User: The target is a glyoxalase/fosfomycin resistance/dioxygenase domain-containing protein, or possibly one domain of it: MIKALAPYIVTNGNGHEAVEFYKHAFDAELIGVQTFGDMPPNPEYSLPEEAKDRVMHAALQVGDTRLMISDTFPGQPYELGSQVTIAMILTDVEKSKDVFSKLSDGGNVTMELQETFWSPSYGQVTDKFGVSWQITTEVE

The starting design is a 65-residue minibinder: SEFMRRAIRILRALRQTAEEWARRYREKHGVTEAGERFIREVISTFITKMAIYQLKKLKEELENQ

A model of the two together, with the target as the first chain:
């Protein structure tokens, strides 16, 4: 049985900034943040200084979904893609406006938040970390 | 081979470090379902990323001898 499917966002050294950004934008509960430097030292290997503060793993609770974030390790290849987007479904137009506005900060709005024939408030934005979102509203 | 012997030592150290960290985390935060999930995520990420980095570094060291 499949237990879950969840988004895992990869950042390239700005993981702490991303964690705070999404926590604020979504009013999300921070489950935890662990850096590479938070791990106990071991004489059998060394950790590069520039890796110590990078986010090794962070998790936020966003509604019923777990949003995970990690930084690349120094020297790891990193490339932004465009074929996958994250759809966020909200039940309140005012909350959708708030989230959309916060995600737009430093990002690129690709479709302004607007009424459509299927949703009272729908929009598309690529945020400052290169993550693309569809914000849609389903009122009761 | 020398690579294999040293690689095994490094991987054992990574596991030991992850286990020590998990013990400390449980002592500090208690044992909860959410906490155990977080522990598994951290351990998996730590082992994976550090193993890739450390073994690549080891291979380069041995090739430069």
């Amino acid at each position: 049985m499949i237990k879950a499917l969840a988004p895992y966002i990869v950042t390239n050294g700005n993981g702490h900034e991303a964690v705070e950004f999404y926590k604020h934008a979504f009013d999300a509960e921070l489950i935890g943040v662990q850096t590479f430097g938070d791990m106990p030292p071991n004489p059998e290997y060394s950790l590069p200084e520039e890796a110590k503060d990078r986010v090794m793993h962070a998790a936020l609770q966003v509604g019923d979904t777990r949003l995970m974030i990690s930084d690349t390790f120094p020297g790891q290849p990193y490339e932004l893609g465009s074929q996958v987007t994250i759809a966020m479904i909200l039940t309140d137009v005012e909350k959708s406006k708030d989230v959309f506005s916060k995600l737009s900060d430093g990002g690129n709005v690709t479709m302004e938040l607007q009424e459509t024939f299927w949703s009272p408030s729908y929009g598309q934005v690529t945020d400052k970390f290169g993550v693309s979102w569809q914000i849609t509203t389903e009122v009761e | 081979s020398e690579f294999m012997r040293r690689a095994i030592r490094i991987l054992r150290a990574l596991r030991q470090t992850a286990e020590e960290w998990a013990r400390r985390y449980r002592e500090k935060h208690g044992v909860t379902e959410a906490g155990e999930r977080f522990i598994r995520e951290v351990i998996s990420t730590f082992i994976t990323k550090m193993a890739i980095y450390q073994l690549k570094k080891l291979k380069e060291e041995l090739e430069n001898q």

Where do they meet?

Expert: The binder's second helix lies across target strands bearing Gln34, Met56, His57 and Arg66. Its first helix meets a target loop running from Met39 to Pro48, and both helices touch that loop's Tyr45. All structures and binding outcomes here are computed, with no experimental measurement behind them.

User: Binder Val42 rests against target Gln34, Met39 and His57. Does changing Val42 to His weaken or strengthen the predicted grip?

Expert: It weakens it, so the starting design remains the incumbent, the best so far. Histidine keeps those neighbors and reaches target Met56, but its polar ring may be awkward to bury beside methionines.

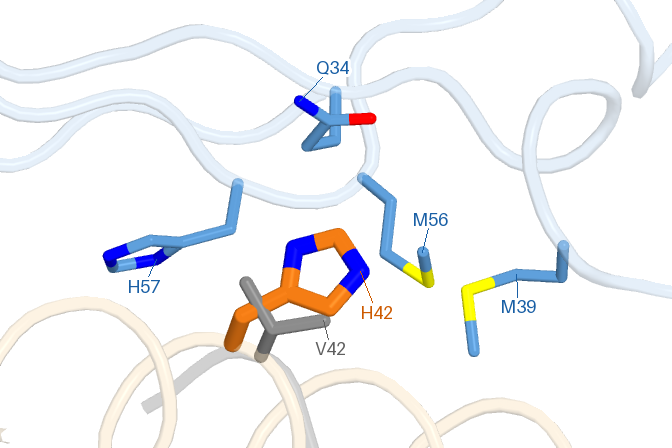
Binder Val42 to His, with the old side chain in gray, the new one in orange, and target Gln34, Met39, Met56 and His57 in blue. These views use one predicted model apiece and draw its polar contacts as dashes; the text counts only contacts that most of the models share.

User: Binder Gln16 only grazes target Asn42. Does Gln16 to Tyr sacrifice binding strength?

Expert: No, predicted strength is preserved, and the incumbent stays. Tyrosine also just brushes Asn42, suggesting a peripheral position. Binder Ala13 loses its backbone hydrogen bond to target Asn42 without evident cost.

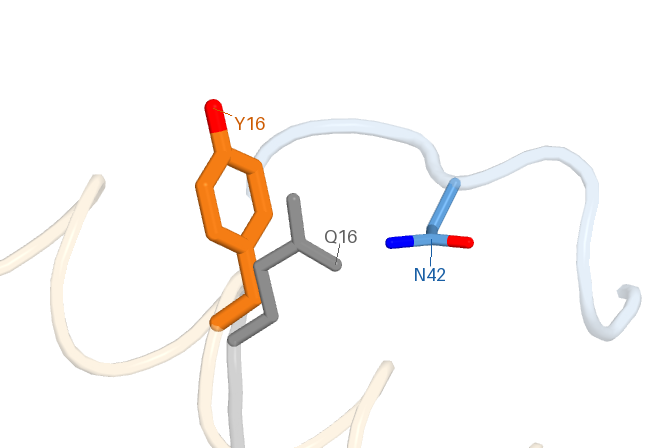
Binder Gln16 to Tyr, beside target Asn42.

User: Binder Gln54 touches target Tyr45 and hydrogen-bonds to the backbone of target Ser46. With Gln54 to Asn, would you call the mutant stronger or weaker?

Expert: Stronger in the prediction, and it becomes the incumbent. Asparagine keeps those contacts and also bonds to the Ser46 side chain, while binder Phe46 gains contact with target Tyr45. The shorter amide probably fits this loop better, although some interactions disappear, including binder Lys49's hydrogen bond to target Ser70.

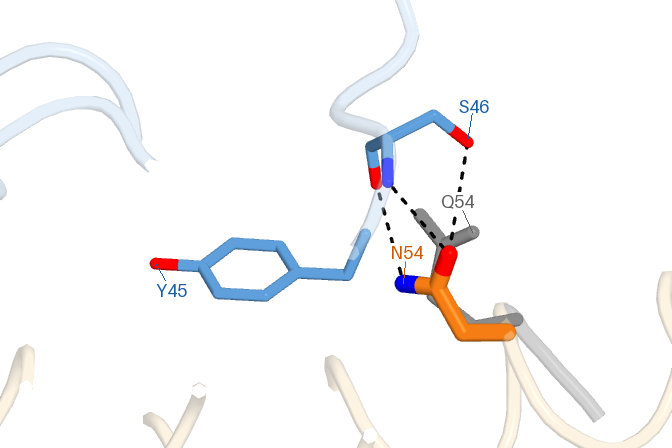
Binder Gln54 to Asn, beside target Tyr45 and Ser46.

User: Binder Lys57 lightly touches target Ser46. What happens to binding if we change Lys57 to Gly?

Expert: Predicted binding is roughly unchanged, so lysine stays. Glycine makes no lasting contact with the target, which suggests that this side chain contributes little.

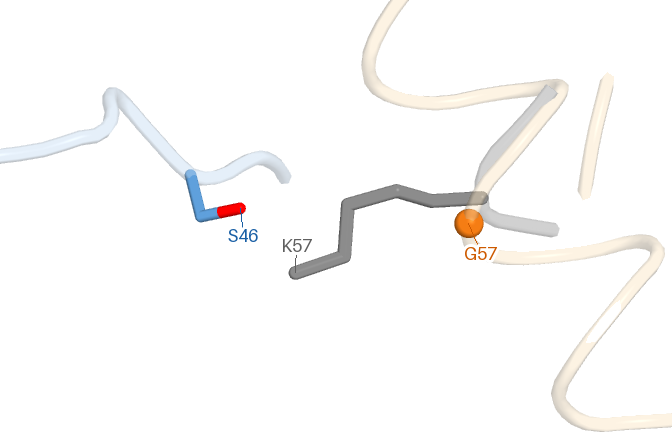
Binder Lys57 to Gly, beside target Ser46.

User: With Asn54 in place, binder Val42 contacts target Gln34 and His57. Does Val42 to His loosen or tighten the grip in this setting?

Expert: It loosens the modelled grip, and valine stays. Histidine picks up target Met39 and Met56 but loses His57. Binder Trp21 also loses its hydrogen bond to target Gln34, and binder Phe38 its contact with target Ala59. Accommodating the polar ring seems to disturb its surroundings.

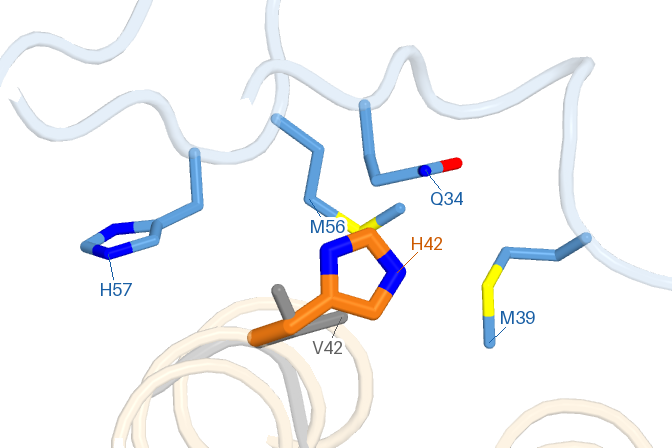
Binder Val42 to His, among target Gln34, Met39, Met56 and His57.

User: Binder Ile10 skims target Glu44 and Tyr45. Does Ile10 to Trp cost binding strength?

Expert: Yes, predicted strength falls, and the change is dropped. Tryptophan hydrogen-bonds to the backbone of target Glu44, while binder Asn54 loses its bond to the side chain of target Ser46. The bulky ring may shift the loop, but other contacts are gained, so the cause is unclear.

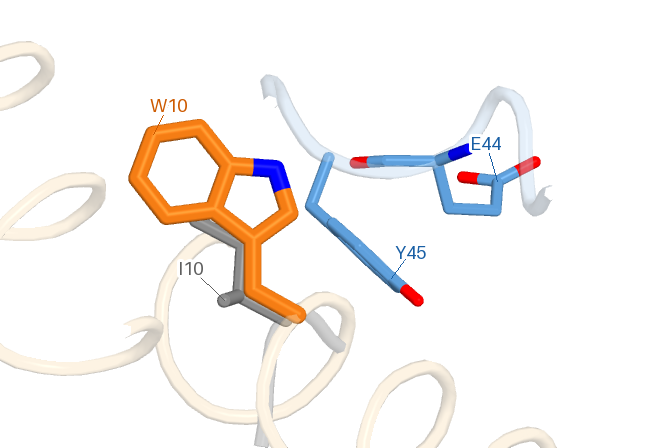
Binder Ile10 to Trp, beside target Glu44 and Tyr45.

User: Binder Ala18 has only glancing contact with target Met39. Would Ala18 to Asp make a stronger or weaker binder?

Expert: Neither; the mutant is predicted to be comparable, and alanine stays. Aspartate hardly touches Met39 either, so its charge probably escapes burial. Binder Thr17 loses its hydrogen bond to target Asn42 with no apparent penalty.

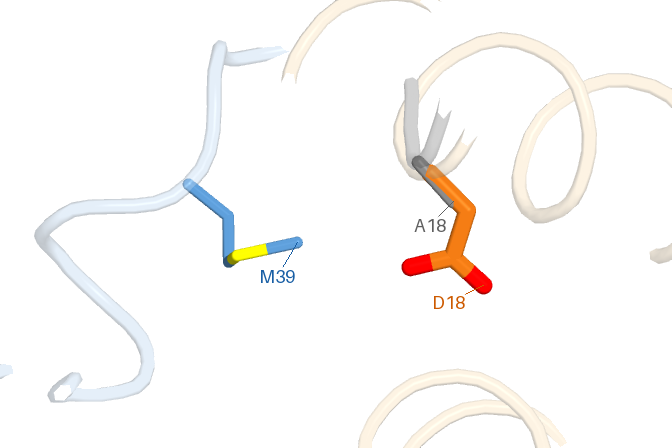
Binder Ala18 to Asp, beside target Met39.

User: Returning to binder Lys57 and its faint contact with target Ser46, what happens if we go with Lys57 to Ser?

Expert: Very little happens to computed binding, and the incumbent holds. Like glycine, serine finds no steady partner on the target, so the positive charge here appears dispensable.

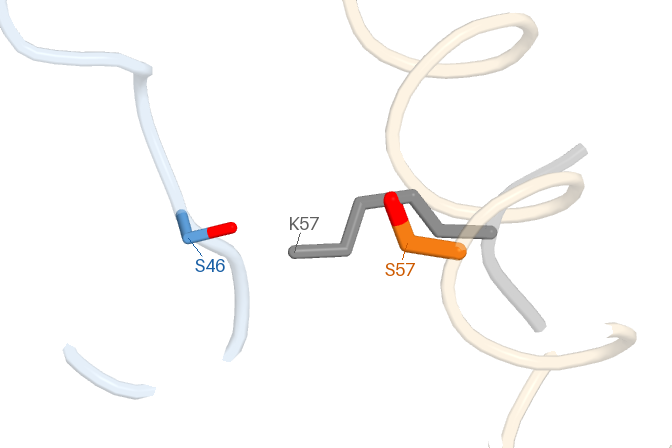
Binder Lys57 to Ser, beside target Ser46.

User: Binder Phe38 lies against target Ile31, Gly32, Val33, Gln34, His57 and Ala59. Does Phe38 to Tyr weaken or strengthen the grip?

Expert: It strengthens the predicted grip, so Tyr38 joins Asn54 in the incumbent. The ring keeps most of its packing and adds hydrogen bonds to target Gln34 and the backbone of Gly32 and Val33. A longer aromatic with a polar group probably suits this strand, which offers both nonpolar surface and hydrogen-bonding partners.

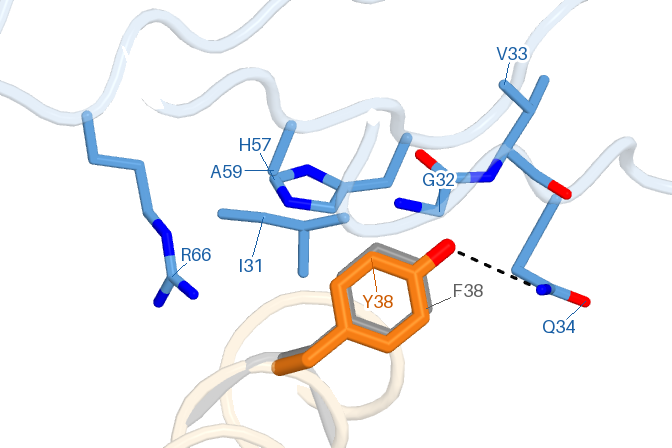
Binder Phe38 to Tyr, with target Ile31, Gly32, Val33, Gln34, His57 and Ala59.

User: Binder Thr17 touches target Met39 and Pro40 and hydrogen-bonds to target Asn42 and Tyr45. Does Thr17 to Ser sacrifice strength?

Expert: No, predicted strength improves, and Ser17 is carried forward. Serine gives up the Asn42 bond, but keeps the bond to Tyr45, rests against that residue and bonds to the backbone of Pro40. Removing the methyl group may let the hydroxyl settle into a better position against the loop.

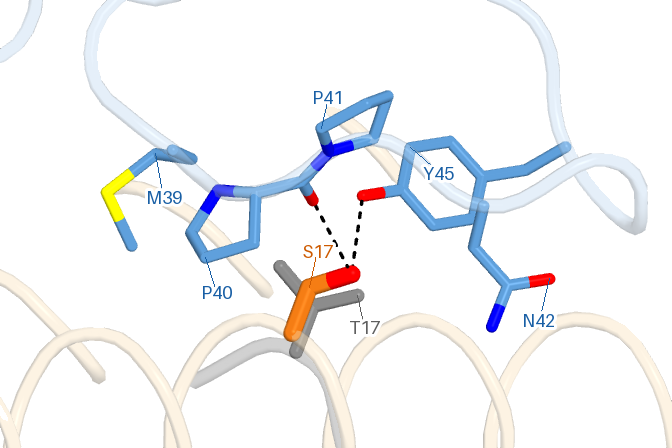
Binder Thr17 to Ser, with target Met39, Pro40, Pro41, Asn42 and Tyr45.

User: Binder Leu14 leans on target Tyr45. If Leu14 is changed to Tyr, is the mutant stronger or weaker?

Expert: Weaker, by prediction, so leucine stays. The new ring still touches target Tyr45, but binder Ser17 and Asn54 both stop packing against that residue. A large aromatic here probably crowds a site shared by both helices.

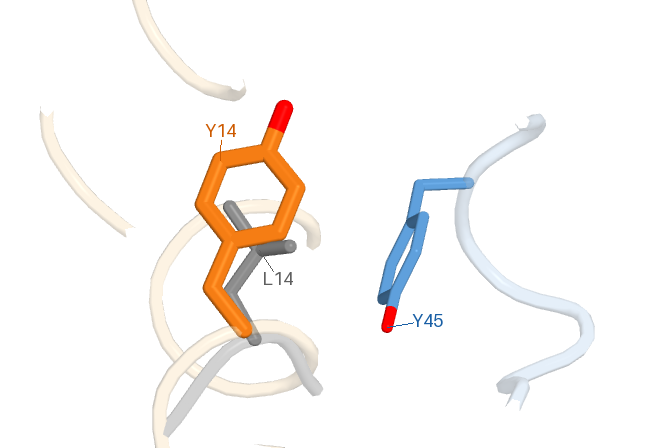
Binder Leu14 to Tyr, beside target Tyr45.

User: Binder Ala13 nestles against target Asn42, Glu44 and Tyr45. What does Ala13 to Gly do to binding?

Expert: Modelled binding stays about level, and alanine is retained. Glycine scarcely reaches those residues, while binder Arg9 gains contact with target Glu44. Either the methyl group matters little or that contact compensates.

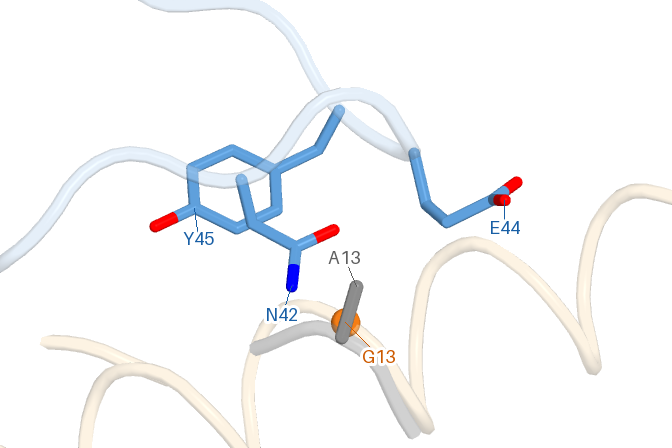
Binder Ala13 to Gly, with target Asn42, Glu44 and Tyr45.

User: Binder Phe46 sits among target Met39, Tyr45 and Met56. Does Phe46 to Trp weaken or strengthen the hold?

Expert: Neither; the predicted hold is essentially unchanged, and phenylalanine stays. Tryptophan additionally reaches target Phe36, but binder Val42 loses target Met39, and binder Asn54 loses its bond to the side chain of target Ser46. The gains and losses may cancel.

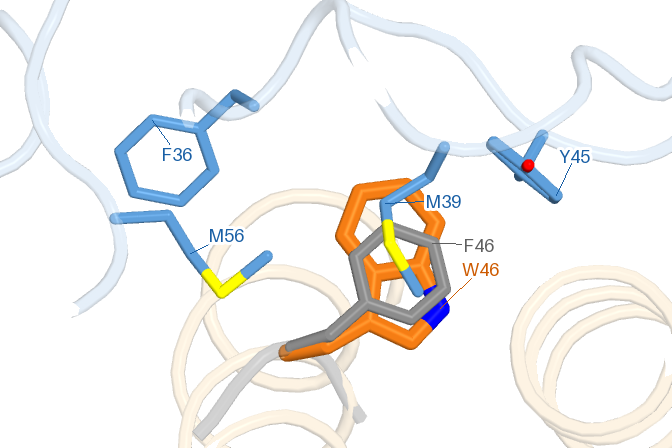
Binder Phe46 to Trp, among target Phe36, Met39, Tyr45 and Met56.

User: Binder Tyr38 covers the target strands around Ile31 and His57, bonding to target Gln34 and the Val33 backbone. Does Tyr38 to Trp give up strength?

Expert: No, computed strength is preserved, though tyrosine remains in the incumbent. Tryptophan loses those hydrogen bonds and the contact with target Ala59, but packs against target Val33 and Ala58. Its broader surface may make up the difference, so the hydroxyl does not appear essential.

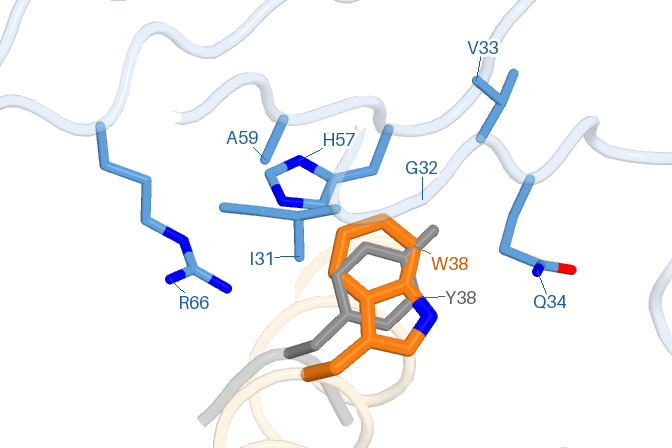
Binder Tyr38 to Trp, with target Ile31, Gly32, Val33, Gln34, His57 and Ala59.

User: Back at binder Leu14, against target Tyr45, would Leu14 to Ile give a stronger or weaker binder?

Expert: Neither; it is expected to bind comparably, and the incumbent stands. Isoleucine keeps the Tyr45 contact, as seems reasonable for an aliphatic side chain of equal size. Binder Asn54 loses its bond to the side chain of target Ser46, so that bond alone may not explain asparagine's advantage.

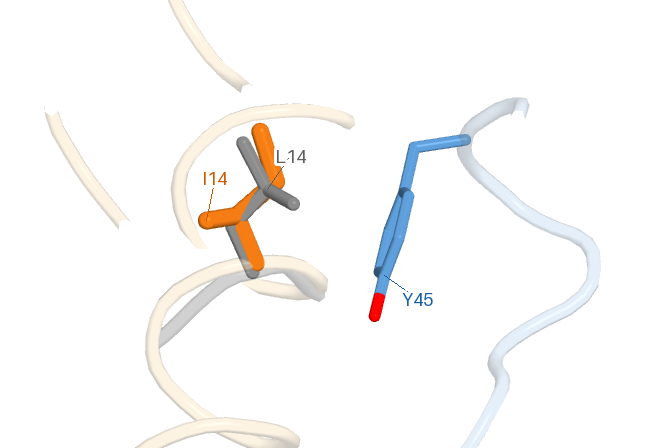
Binder Leu14 to Ile, beside target Tyr45.

User: Binder Tyr53 rests on target Pro48 and Phe73. What happens to binding with Tyr53 to Trp?

Expert: It is roughly unchanged in the prediction, so tyrosine stays. Tryptophan keeps those partners and adds target Ser46. Either ring seems sufficient to cover this nonpolar patch.

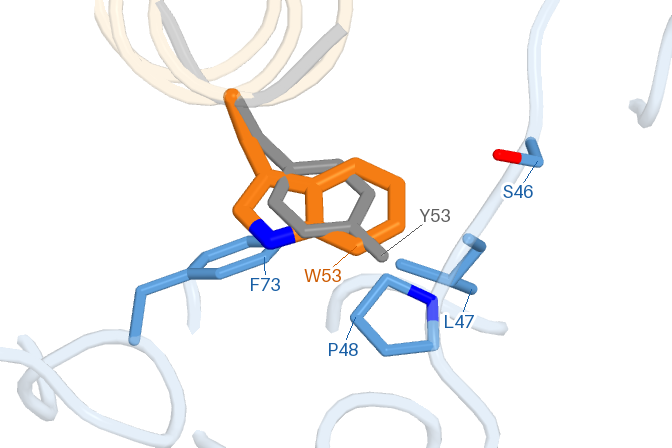
Binder Tyr53 to Trp, with target Ser46, Leu47, Pro48 and Phe73.

User: Changing binder Leu14 to Val shortens the side chain touching target Tyr45. Does that loosen or tighten the grip?

Expert: Neither; the modelled grip is much the same, and leucine stays. Valine still reaches Tyr45, and binder Val42 gains contact with target Met56. A modest aliphatic side chain appears to be enough at position 14.

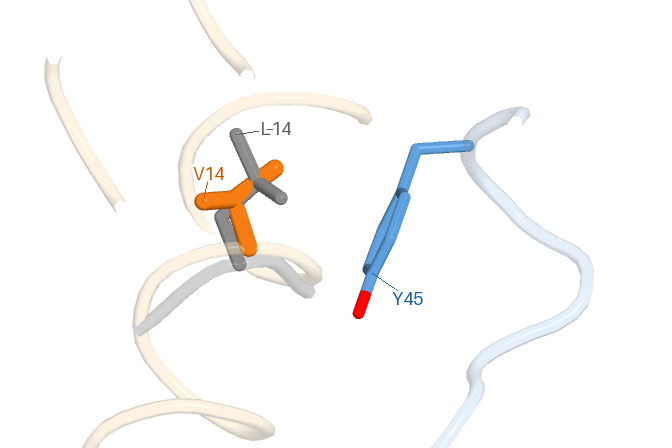
Binder Leu14 to Val, beside target Tyr45.

User: In the incumbent, binder Val42 touches target Gln34 and Met39. Does Val42 to Ile sacrifice binding strength?

Expert: No, predicted strength is maintained, and valine stays. Isoleucine extends to target Met56 and His57 without a clear benefit. Histidine also reaches Met56 yet fares worse, which suggests that aliphatic character or shape matters more here than reach.

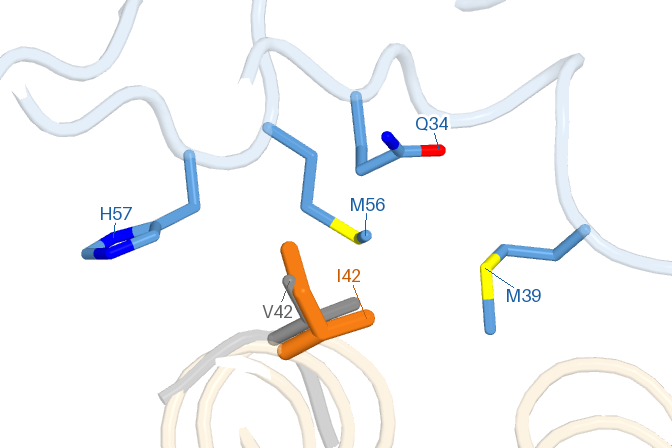
Binder Val42 to Ile, among target Gln34, Met39, Met56 and His57.

User: Which design ranks best overall?

Expert: The mutant combining Gln54 to Asn, Phe38 to Tyr and Thr17 to Ser ranks far above the start, with a confidently predicted interface. Its sequence is: SEFMRRAIRILRALRQSAEEWARRYREKHGVTEAGERYIREVISTFITKMAIYNLKKLKEELENQ

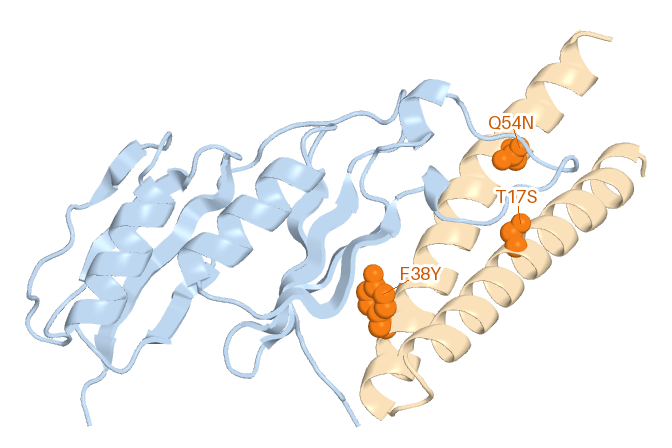
The whole final complex, with the target in pale blue, the binder in pale orange, and the side chains that differ from the start as orange spheres.

User: What does this target want from a binder?

Expert: Over the target strands, the predictions favor a large aromatic at binder position 38, with tyrosine ahead of phenylalanine and tryptophan comparable to tyrosine. Beside it, they favor valine or isoleucine at 42 and accept phenylalanine or tryptophan at 46, against the target's methionines.

Along the target loop, they favor short polar side chains, serine at binder position 17 and asparagine at 54, which hydrogen-bond to the loop's backbone. Leucine, isoleucine or valine at 14 suits target Tyr45, and tyrosine or tryptophan at 53 covers target Pro48 and Phe73.

The modelled interface also includes binder Trp21 against target Gln34, Met39 and Pro40, and binder Met50 against target Tyr45, Leu47 and Phe73. Binder Glu41 forms a salt bridge with target Arg66, and binder Lys49 hydrogen-bonds to target Ser70 and the Asp71 backbone. No mutant tests those positions, whereas the changes tried at binder positions 13, 16, 18 and 57 make little predicted difference.

The changes to avoid, according to the predictions, are histidine at 42, tyrosine at 14 and tryptophan at 10. Overall, they favor broad aromatic coverage of the strands and compact side chains where positions 14, 17 and 54 meet the loop.